Biochemist: This site on RsfS, a ribosomal silencing factor from the PVC group of bacteria, mixes acidic side chains and exposed loop backbone with aliphatic and aromatic patches. How does an antibody Fv cover the greasy parts while compensating the polar ones for the water they lose?

The target is: MDVMMTAEEQARRIAQALEDCKGTDVKVYDVRGKSALADFYVVATGAAAPHLKALIAASQRAMKEAGVASYRTSGDPESGWIVVDYIDVIVHVFSPEARAYYALEKLWV

The starting Fv is: VH: EVQLVESGGGLVQPGGSLRLSCAASGYTFTPYAMNWVRQAPGKGLEWVGMIKVSRGKTRYNQKFKDRFTISVDKSKNTLYLQMNSLRAEDTAVYYCARTLGIFGVLVLDYWGQGTLVTVSS VL: DIQMTQSPSSLSASVGDRVTITCRASKTILYFVAWYQQKPGKAPKLLIYSADTLQSGVPSRFSGSGSGTDFTLTISSLQPEDFATYYCQQTVLVPLTFGQGTKVEIK

The predicted pose of the binder on its target:
Amino acid sequence: MDVMMTAEEQARRIAQALEDCKGTDVKVYDVRGKSALADFYVVATGAAAPHLKALIAASQRAMKEAGVASYRTSGDPESGWIVVDYIDVIVHVFSPEARAYYALEKLWV
Amino acid sequence: EVQLVESGGGLVQPGGSLRLSCAASGYTFTPYAMNWVRQAPGKGLEWVGMIKVSRGKTRYNQKFKDRFTISVDKSKNTLYLQMNSLRAEDTAVYYCARTLGIFGVLVLDYWGQGTLVTVSS
Amino acid sequence: DIQMTQSPSSLSASVGDRVTITCRASKTILYFVAWYQQKPGKAPKLLIYSADTLQSGVPSRFSGSGSGTDFTLTISSLQPEDFATYYCQQTVLVPLTFGQGTKVEIK
């Protein structure tokens, strides 16, 4: 029995966990052939630093339940931008101000 | 202190094969992405490809996809570049380089000193 | 593929001069540029990443700026050890690409 999730399934699972944790404007981007670092990006907005922490924790719990441990987390909730690398999927959570300022999504549309 | 040491370069005939090694030390190897970058004599830098060490996920400059293979041996903290069907234009110094952390970008913060590959009959 | 075009290809300068090197991407890369220094016979060395963030251990006379498609590396007061070739790199889209280099020579 094969229990490995595809990268797309992982991204959708993370997106659902972020929505369930009240993340807003949750988007999934297929970056296969574009990004060197992942197959999919999941991007979401949190209201404040504690909410960004909660969103990351929700994604970690969801991925741990699926047998995929997070690899590396970088960024600082107080800066408004946290990144978690799940190898095939990278998760970005932003404050509203940081999301608008960095405009990372423009690279993928 | 991070150290990356390439080896395995040398003279090879056109159509031949060569495997380069990059021994990594001074940091925890597994969480990083590792890269190969080459530089032909007197020329600029050209990215060959990368590998996320932990699960062996690779990305290639499409120019090399059919001839070059990147791999790792986690037990030896060693990165490899297998080069097949070599051509004169593959003559270059080959560097291994580490990606600076994870931030969704591929910035190369530590480089080895390179190993020269010469393809000549 | 994103082309990274550096200007100038070479320049001559004296110790103490302010040196400016530019890099233009063929499409927006937002802030995702790195700058490297390479001396003859040596590997490149990271100077700046994310357009303006100085790598640890790099002297403060080096600075970077820009966003979108246009980026600048500045050396505020050139030192003898700064004569080298400088490369920009876009760090986000496959294949990763470097500028062609700018050689900074002693006048």
């Amino acid at each position: 029995m094969d229990v490995m999730m595809t990268a797309e399934e992982q991204a959708r699972r993370i997106a659902q966990a972020l929505e369930d944790c009240k993340g807003t404007d949750v988007k999934v981007y297929d970056v296969r052939g574009k990004s060197a670092l992942a197959d999919f990006y999941v991007v979401a907005t949190g209201a404040a630093a504690p909410h960004l922490k909660a969103l990351i924790a929700a994604s970690q719990r969801a991925m741990k339940e699926a047998g995929v441990a997070s690899y590396r987390t970088s960024g600082d909730p107080e800066s408004g931008w946290i990144v978690v690398d799940y190898i095939d999927v990278i998760v970005h959570v932003f404050s509203p101000e940081a999301r608008a300022y960095y405009a990372l999504e423009k690279l993928w549309v | 202190e991070v150290q990356l040491v390439e080896s395995g370069g040398g003279l090879v005939q056109p159509g031949g094969s060569l495997r380069l090694s990059c021994a990594a030390s001074g940091y925890t190897f597994t969480p990083y992405a590792m890269n190969w970058v080459r530089q032909a004599p007197g020329k600029g830098l050209e990215w060959v490809g990368m590998i996320k060490v932990s699960r062996g996920k690779t990305r290639y400059n499409q120019k090399f996809k059919d001839r070059f293979t990147i791999s790792v041996d986690k037990s030896k903290n060693t990165l490899y570049l297998q080069m097949n069907s070599l051509r004169a234009e593959d003559t270059a110094v080959y560097y291994c380089a580490r990606t600076l952390g994870i931030f969704g970008v591929l910035v190369l913060d530590y480089w080895g000193q390179g190993t020269l590959v010469t393809v000549s009959s | 593929d994103i082309q990274m075009t550096q200007s100038p290809s070479s320049l001559s300068a004296s110790v103490g001069d302010r040196v400016t090197i530019t890099c233009r991407a063929s499409k927006t890369i937002l802030y995702f540029v790195a700058w490297y220094q390479q001396k003859p016979g040596k590997a490149p060395k990271l100077l700046i990443y994310s357009a303006d963030t100085l790598q640890s251990g790099v002297p403060s006379r080096f600075s970077g700026s820009g966003s979108g498609t246009d980026f600048t590396l500045t050396i505020s007061s050139l030192q003898p050890e700064d004569f080298a070739t400088y490369y920009c790199q876009q760090t986000v889209l496959v294949p990763l690409t470097f500028g062609q280099g700018t050689k900074v020579e002693i006048k």

Structural biologist: We have a structural model to go on, so every structure and outcome here is a plausible but unverified prediction. Numbering runs sequentially along each chain. At the start, heavy Lys52, Arg55, Lys57 and Arg59 in CDR-H2 face target Asp39, Asp85 and Asp88. Heavy Phe103 rests on target Trp81 and Val83, while the light chain covers target Leu104, Leu107 and the loop from Lys34 to Ala36. Each candidate is compared with the working design, the best one so far.

Biochemist: What's the verdict on light p.Leu93Ser?

Structural biologist: Unfavourable, with weaker predicted binding. Light Leu93 in CDR-L3 only grazes target Lys34, yet with serine the complex has no reliable placement. The leucine may supply useful nonpolar bulk or support its loop.

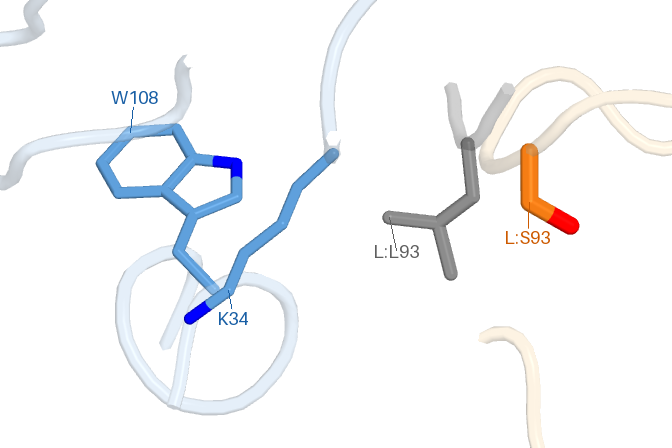
Light p.Leu93Ser, with the old side chain in gray, the new one in orange, and target Lys34 and Trp108 in blue. The close-ups each come from a single predicted structure, whose polar contacts are dashed; the description keeps to bonds found in a majority of the models.

Biochemist: Give me a verdict on light p.Ile29Leu: tighter, looser or the same?

Structural biologist: Looser, by prediction. Light Ile29 in CDR-L1 just brushes target Leu107, and the leucine variant's pose is uncertain. The mutation only moves a branch point, so I suspect shape matters for packing within the loop.

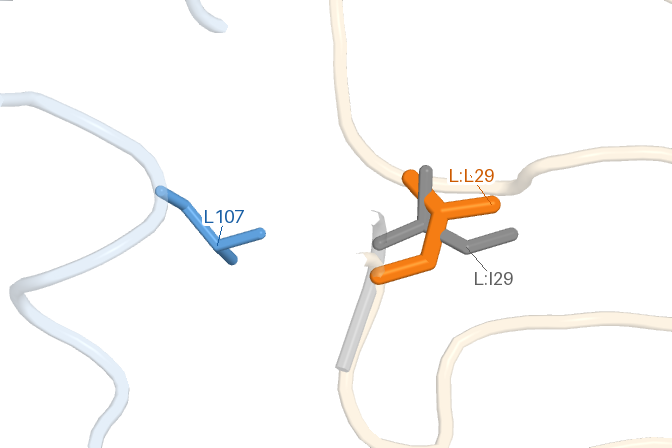
Light p.Ile29Leu with target Leu107.

Biochemist: Does heavy p.Ile102Thr reduce affinity?

Structural biologist: No, predicted affinity seems steady. Neither residue at this CDR-H3 position keeps in contact with the target, which may be why a smaller, polar side chain is tolerated. The working design keeps isoleucine.

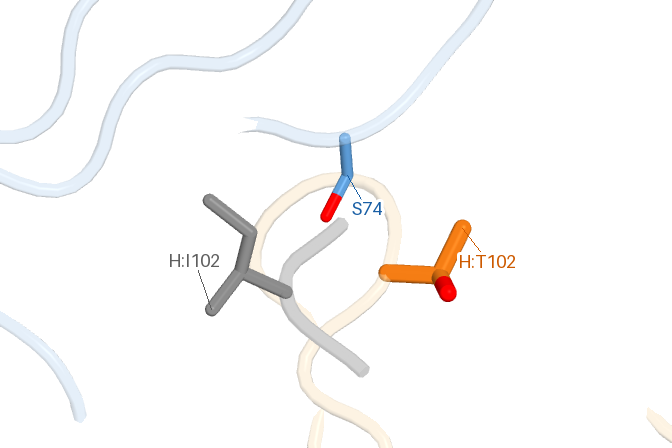
Heavy p.Ile102Thr with target Ser74, the old binder laid onto the new pose.

Biochemist: Would light p.Leu93Glu be preferred over the working design?

Structural biologist: No, the working design is expected to bind better. With leucine lying close to target Lys34, you might anticipate a salt bridge from glutamate, but no dependable pose emerges to support one. A nearby opposite charge is apparently not enough.

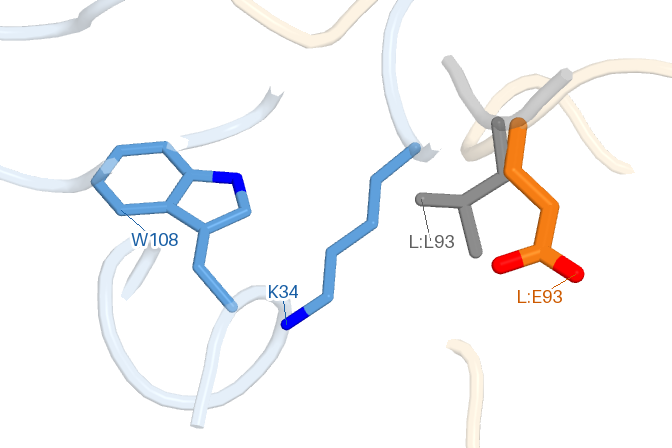
Light p.Leu93Glu with target Lys34 and Trp108.

Biochemist: Would light p.Leu93Thr make the binder better?

Structural biologist: Probably not; it looks far worse in the model. Leucine's slight contact with target Lys34 gives way to an unresolved pose. Like serine and glutamate, threonine adds polarity, and its beta branch may also strain the loop, though the contacts don't explain the larger drop.

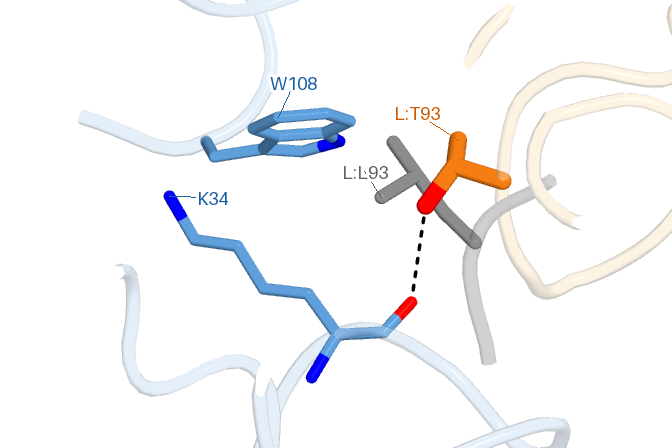
Light p.Leu93Thr with target Lys34 and Trp108.

Biochemist: What happens to binding if we go with heavy p.Arg55Lys?

Structural biologist: It is predicted to weaken. Heavy Arg55 lies against target Ile87 and forms a salt bridge with target Asp88; the lysine variant can't be placed with confidence. Since the charge is preserved, arginine's reach or its flat, hydrogen-bonding guanidinium probably matters.

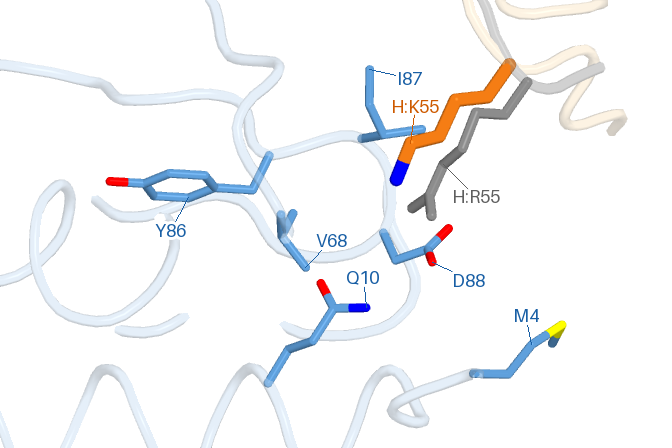
Heavy p.Arg55Lys with target residues including Tyr86, Ile87 and Asp88.

Biochemist: What's the verdict on heavy p.Ser54Gly + heavy p.Arg55Thr?

Structural biologist: Very unfavourable, with much weaker modelled binding. The serine sits against target Tyr71 and the arginine engages target Ile87 and Asp88, but this candidate finds no trustworthy pose. Glycine may loosen CDR-H2, and threonine cannot form a salt bridge. I can't divide the blame between them.

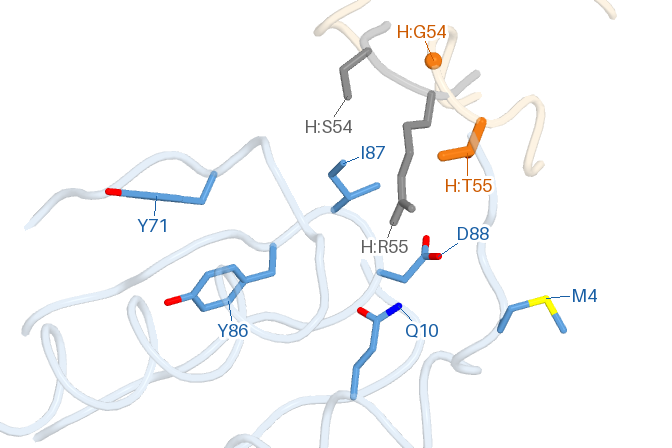
Heavy p.Ser54Gly + heavy p.Arg55Thr with target residues including Tyr71, Ile87 and Asp88.

Biochemist: And heavy p.Lys52Arg: tighter, looser or the same?

Structural biologist: Tighter, the model predicts, and this becomes the working design. Arginine keeps lysine's salt bridge to target Asp85 and its packing against Leu37 and Ile87, though not the hydrogen bonds to their backbones. Light Leu30 also gains contact with target Lys106. The broader guanidinium may pair better with the carboxylate.

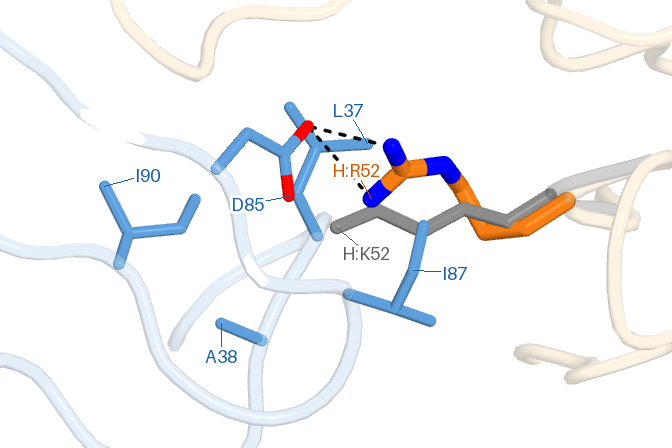
Heavy p.Lys52Arg with target residues including Leu37, Asp85 and Ile87.

Biochemist: Does heavy p.Arg55Leu + heavy p.Phe103Tyr reduce affinity?

Structural biologist: Yes, computed affinity seems to fall sharply. Leucine removes the charge that pairs with target Asp88, while tyrosine adds a hydroxyl to the CDR-H3 ring lying on target Ser74, Trp81 and Val83. The new contacts are too uncertain to read, and this pair alone isolates neither mutation.

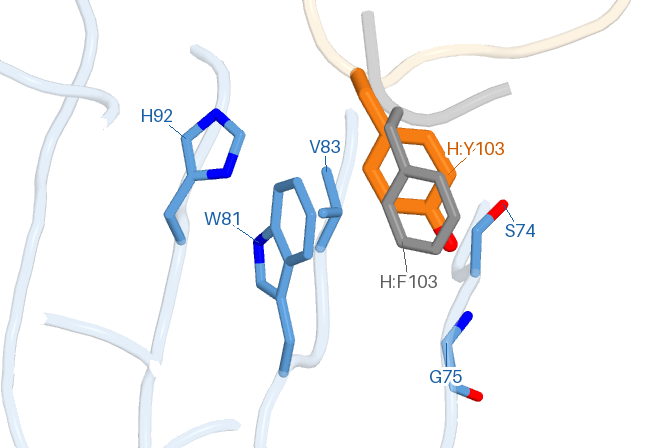
Heavy p.Phe103Tyr with target Ser74, Gly75, Trp81, Val83 and His92.

Biochemist: Would heavy p.Arg55His be preferred for engaging the target?

Structural biologist: No, the working design is predicted to bind far better. Histidine still meets target Ile87 but, being shorter and mostly neutral, makes no salt bridge to Asp88. Heavy Arg52 gains a hydrogen bond to the target Ile87 backbone but loses its packing against Leu37, and light Leu30 leaves target Lys106.

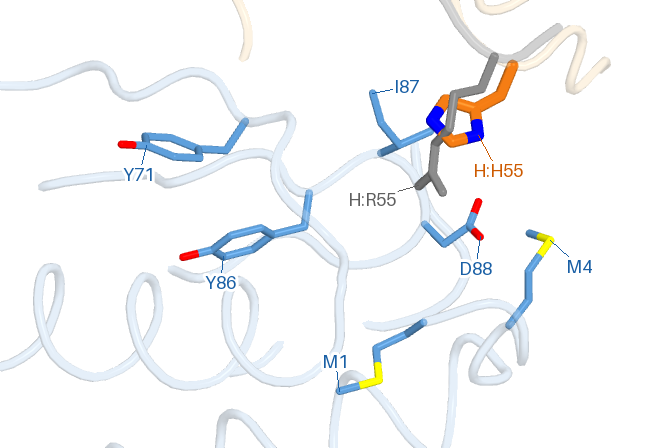
Heavy p.Arg55His with target residues including Tyr86, Ile87 and Asp88.

Biochemist: Would heavy p.Arg55Leu alone make the binder better?

Structural biologist: Probably not; the prediction looks worse. Leucine preserves the packing against target Ile87, and the only contact lost is the salt bridge to Asp88. That suggests hydrophobic contact cannot substitute for the ion pair.

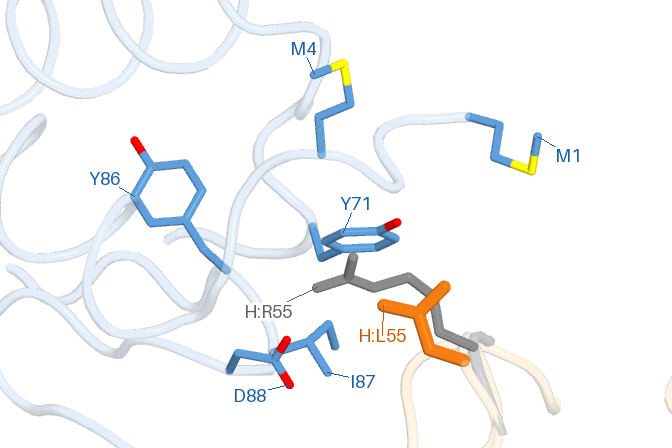
Heavy p.Arg55Leu with target residues including Tyr71, Ile87 and Asp88.

Biochemist: What happens with heavy p.Arg55Tyr?

Structural biologist: Modelled binding gets much weaker. The ring rests on target Ile87, but the Asp88 bridge goes, as does light Leu30's contact with target Lys106. Heavy Met50 now reaches target Ala36, and heavy Arg52 hydrogen-bonds to the target Ile87 backbone, apparently without compensating. Rigid rings may fit here even less well than leucine.

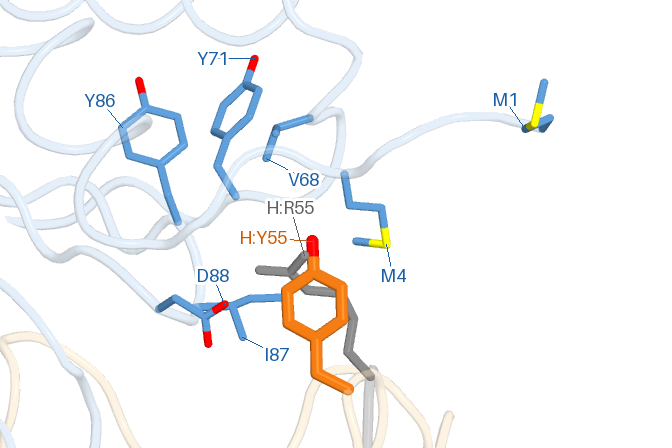
Heavy p.Arg55Tyr with target residues including Val68, Ile87 and Asp88.

Biochemist: What's the verdict on heavy p.Pro31Phe + light p.Tyr31His?

Structural biologist: Unfavourable, with weaker binding expected. In CDR-H1, proline only skims target Arg72, whereas phenylalanine lies against Tyr71 and Arg72. In CDR-L1, tyrosine packs against target Tyr102 and hydrogen-bonds to its backbone; histidine contacts target Tyr101 instead. Light Val94 also loses its packing and backbone hydrogen bond with target Lys34. The light-chain losses may outweigh the heavy-chain gain, but either mutation could be responsible.

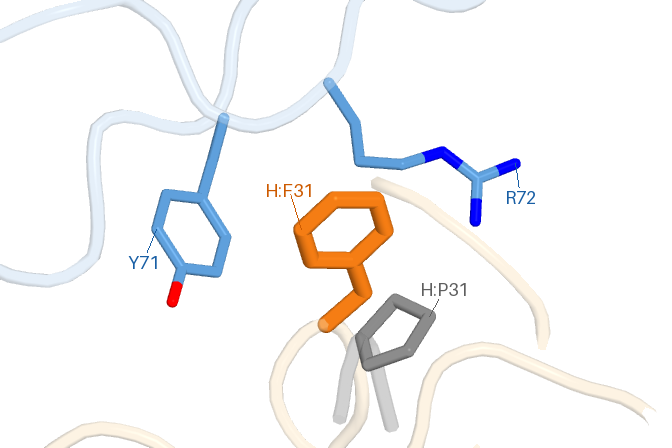
Heavy p.Pro31Phe with target Tyr71 and Arg72.

Biochemist: Take heavy p.Phe103Tyr by itself: tighter, looser or the same?

Structural biologist: About the same in the model, so phenylalanine stays. Tyrosine still covers target Trp81 and Val83, shifts its packing from Ser74 to Gly75, and makes a backbone hydrogen bond with Ser74. Heavy Arg59 loses contact with target Ala36. This tolerance points to heavy p.Arg55Leu as the likelier liability in their earlier pairing, although the pair fares worse than either alone.

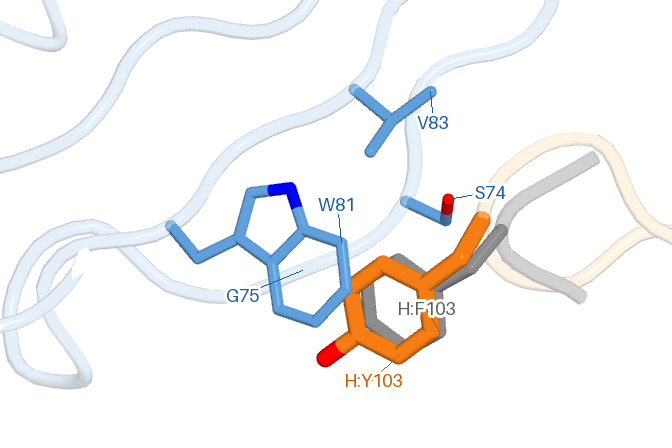
Heavy p.Phe103Tyr with target Ser74, Gly75, Trp81 and Val83.

Biochemist: Does heavy p.Arg55Ser + heavy p.Phe103Ile reduce affinity?

Structural biologist: Yes, predicted affinity seems to drop a long way. This removes both the charge facing target Asp88 and the aromatic ring on target Trp81 and Val83, and no convincing pose remains. Both could hurt, but isoleucine's own effect is unknown.

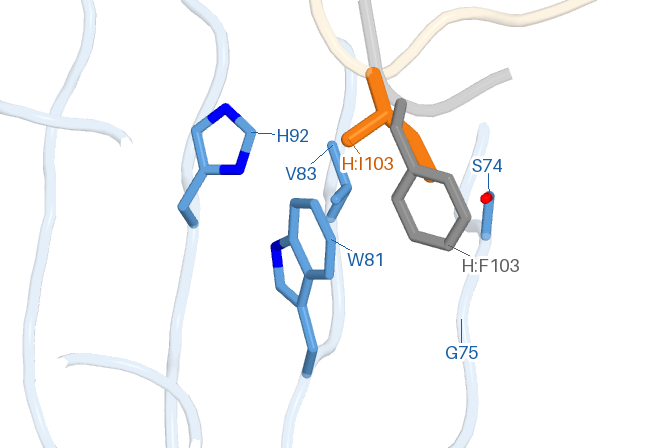
Heavy p.Phe103Ile with target residues including Trp81, Val83 and His92.

Biochemist: Would heavy p.Gly104Tyr be preferred over the working design?

Structural biologist: No, the working design has better computed binding. This CDR-H3 glycine sits at the fringe of target Leu37, Tyr41 and Ile90. Tyrosine reaches target Trp81, Val83 and His92, and heavy Met50 picks up target Ala36. Those added contacts don't explain the decline; perhaps the loop needs glycine's small size or backbone freedom.

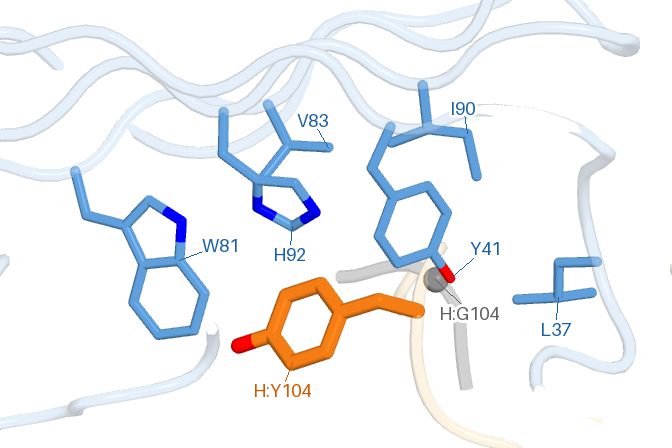
Heavy p.Gly104Tyr with target Leu37, Tyr41, Trp81, Val83, Ile90 and His92.

Biochemist: Would heavy p.Pro31Asp + heavy p.Val105Glu make the binder better?

Structural biologist: Probably, yes; the prediction improves, and both enter the working design. Where proline hardly meets target Arg72, aspartate makes a backbone hydrogen bond with it. In CDR-H3, glutamate only grazes target Leu37, as valine does. Light Tyr31 gains packing against target Trp81, and light Leu96 against target Ala36. Replacing proline may let the CDR-H1 backbone adjust, but neither mutation can take the credit alone, and neither acid forms a salt bridge with the target.

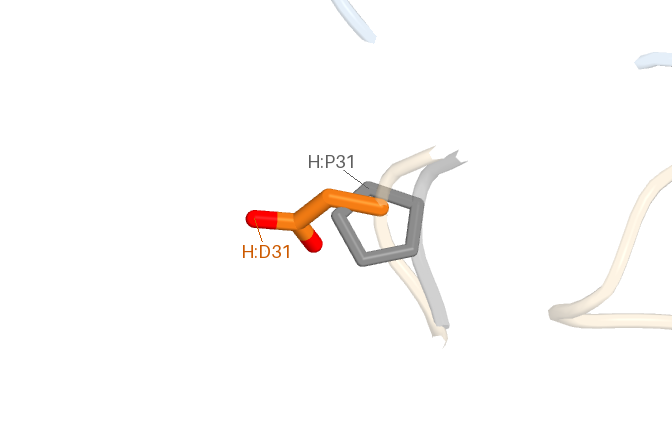
Heavy p.Pro31Asp, with no target residue close enough to be drawn.

Biochemist: What happens to binding if we go with light p.Leu96Pro?

Structural biologist: It is predicted to improve, and the mutation is kept. Proline in CDR-L3 retains only a trace of leucine's contact with target Ala36. However, heavy Arg52 gains a hydrogen bond to the target Ile87 backbone, and heavy Arg59 packs against target Leu37 and hydrogen-bonds to its backbone. A compact, rigid residue may let CDR-H2 settle more snugly.

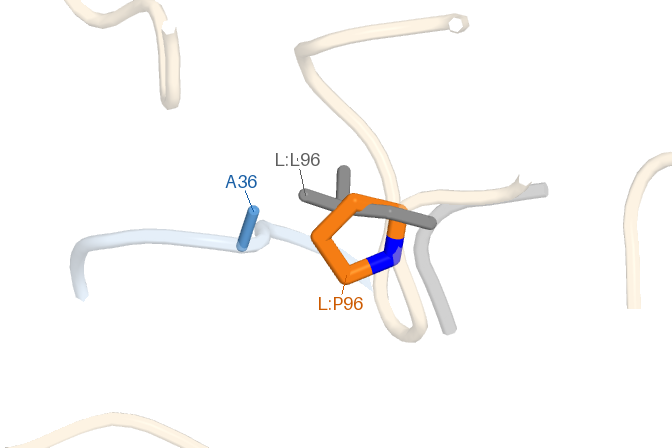
Light p.Leu96Pro with target Ala36.

Biochemist: Which candidate ranks highest overall?

Structural biologist: The one carrying heavy p.Pro31Asp + heavy p.Lys52Arg + heavy p.Val105Glu + light p.Leu96Pro. It is predicted to bind far better than the start, with a confidently modelled interface.

Its sequence is: VH: EVQLVESGGGLVQPGGSLRLSCAASGYTFTDYAMNWVRQAPGKGLEWVGMIRVSRGKTRYNQKFKDRFTISVDKSKNTLYLQMNSLRAEDTAVYYCARTLGIFGELVLDYWGQGTLVTVSS VL: DIQMTQSPSSLSASVGDRVTITCRASKTILYFVAWYQQKPGKAPKLLIYSADTLQSGVPSRFSGSGSGTDFTLTISSLQPEDFATYYCQQTVLVPPTFGQGTKVEIK

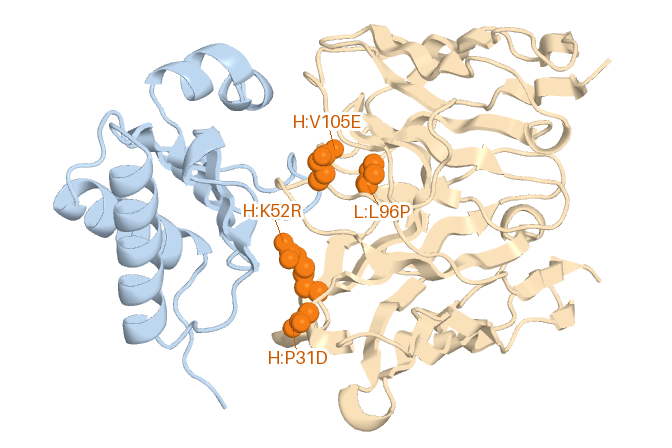
The whole final complex, with the target in pale blue, the binder in pale orange and the side chains that differ from the start as orange spheres.

Biochemist: So what does this target want from a binder?

Structural biologist: The predictions favour long, basic side chains across CDR-H2: heavy Arg52 for target Asp85, heavy Arg55 for target Asp88, heavy Arg59 for target Asp39, and heavy Lys57 between those last two acids. The arginines also pack against the target and hydrogen-bond to its backbone, and at heavy 52 and 55 arginine ranks above lysine.

Around that, they favour nonpolar cover: phenylalanine or tyrosine at heavy 103 on target Trp81 and Val83, heavy Leu106 on target Ala36 and Leu37, and heavy Tyr32 against target Arg72. Light Leu30 and Phe32 cover target Leu104 and Leu107, light Tyr31 meets target Trp81 and Tyr102, and light Leu93 ends up on target Trp108. Light Val92 and Val94 pair backbone to backbone with target Ala36 and Lys34. Light Pro96 is favoured too, as are heavy Asp31 and Glu105 taken together.

They argue against replacing heavy Arg55, making light 93 polar, swapping light Ile29 for leucine, or putting a large ring at heavy Gly104. Even residues with little direct contact may be holding the loops in the shape this site needs.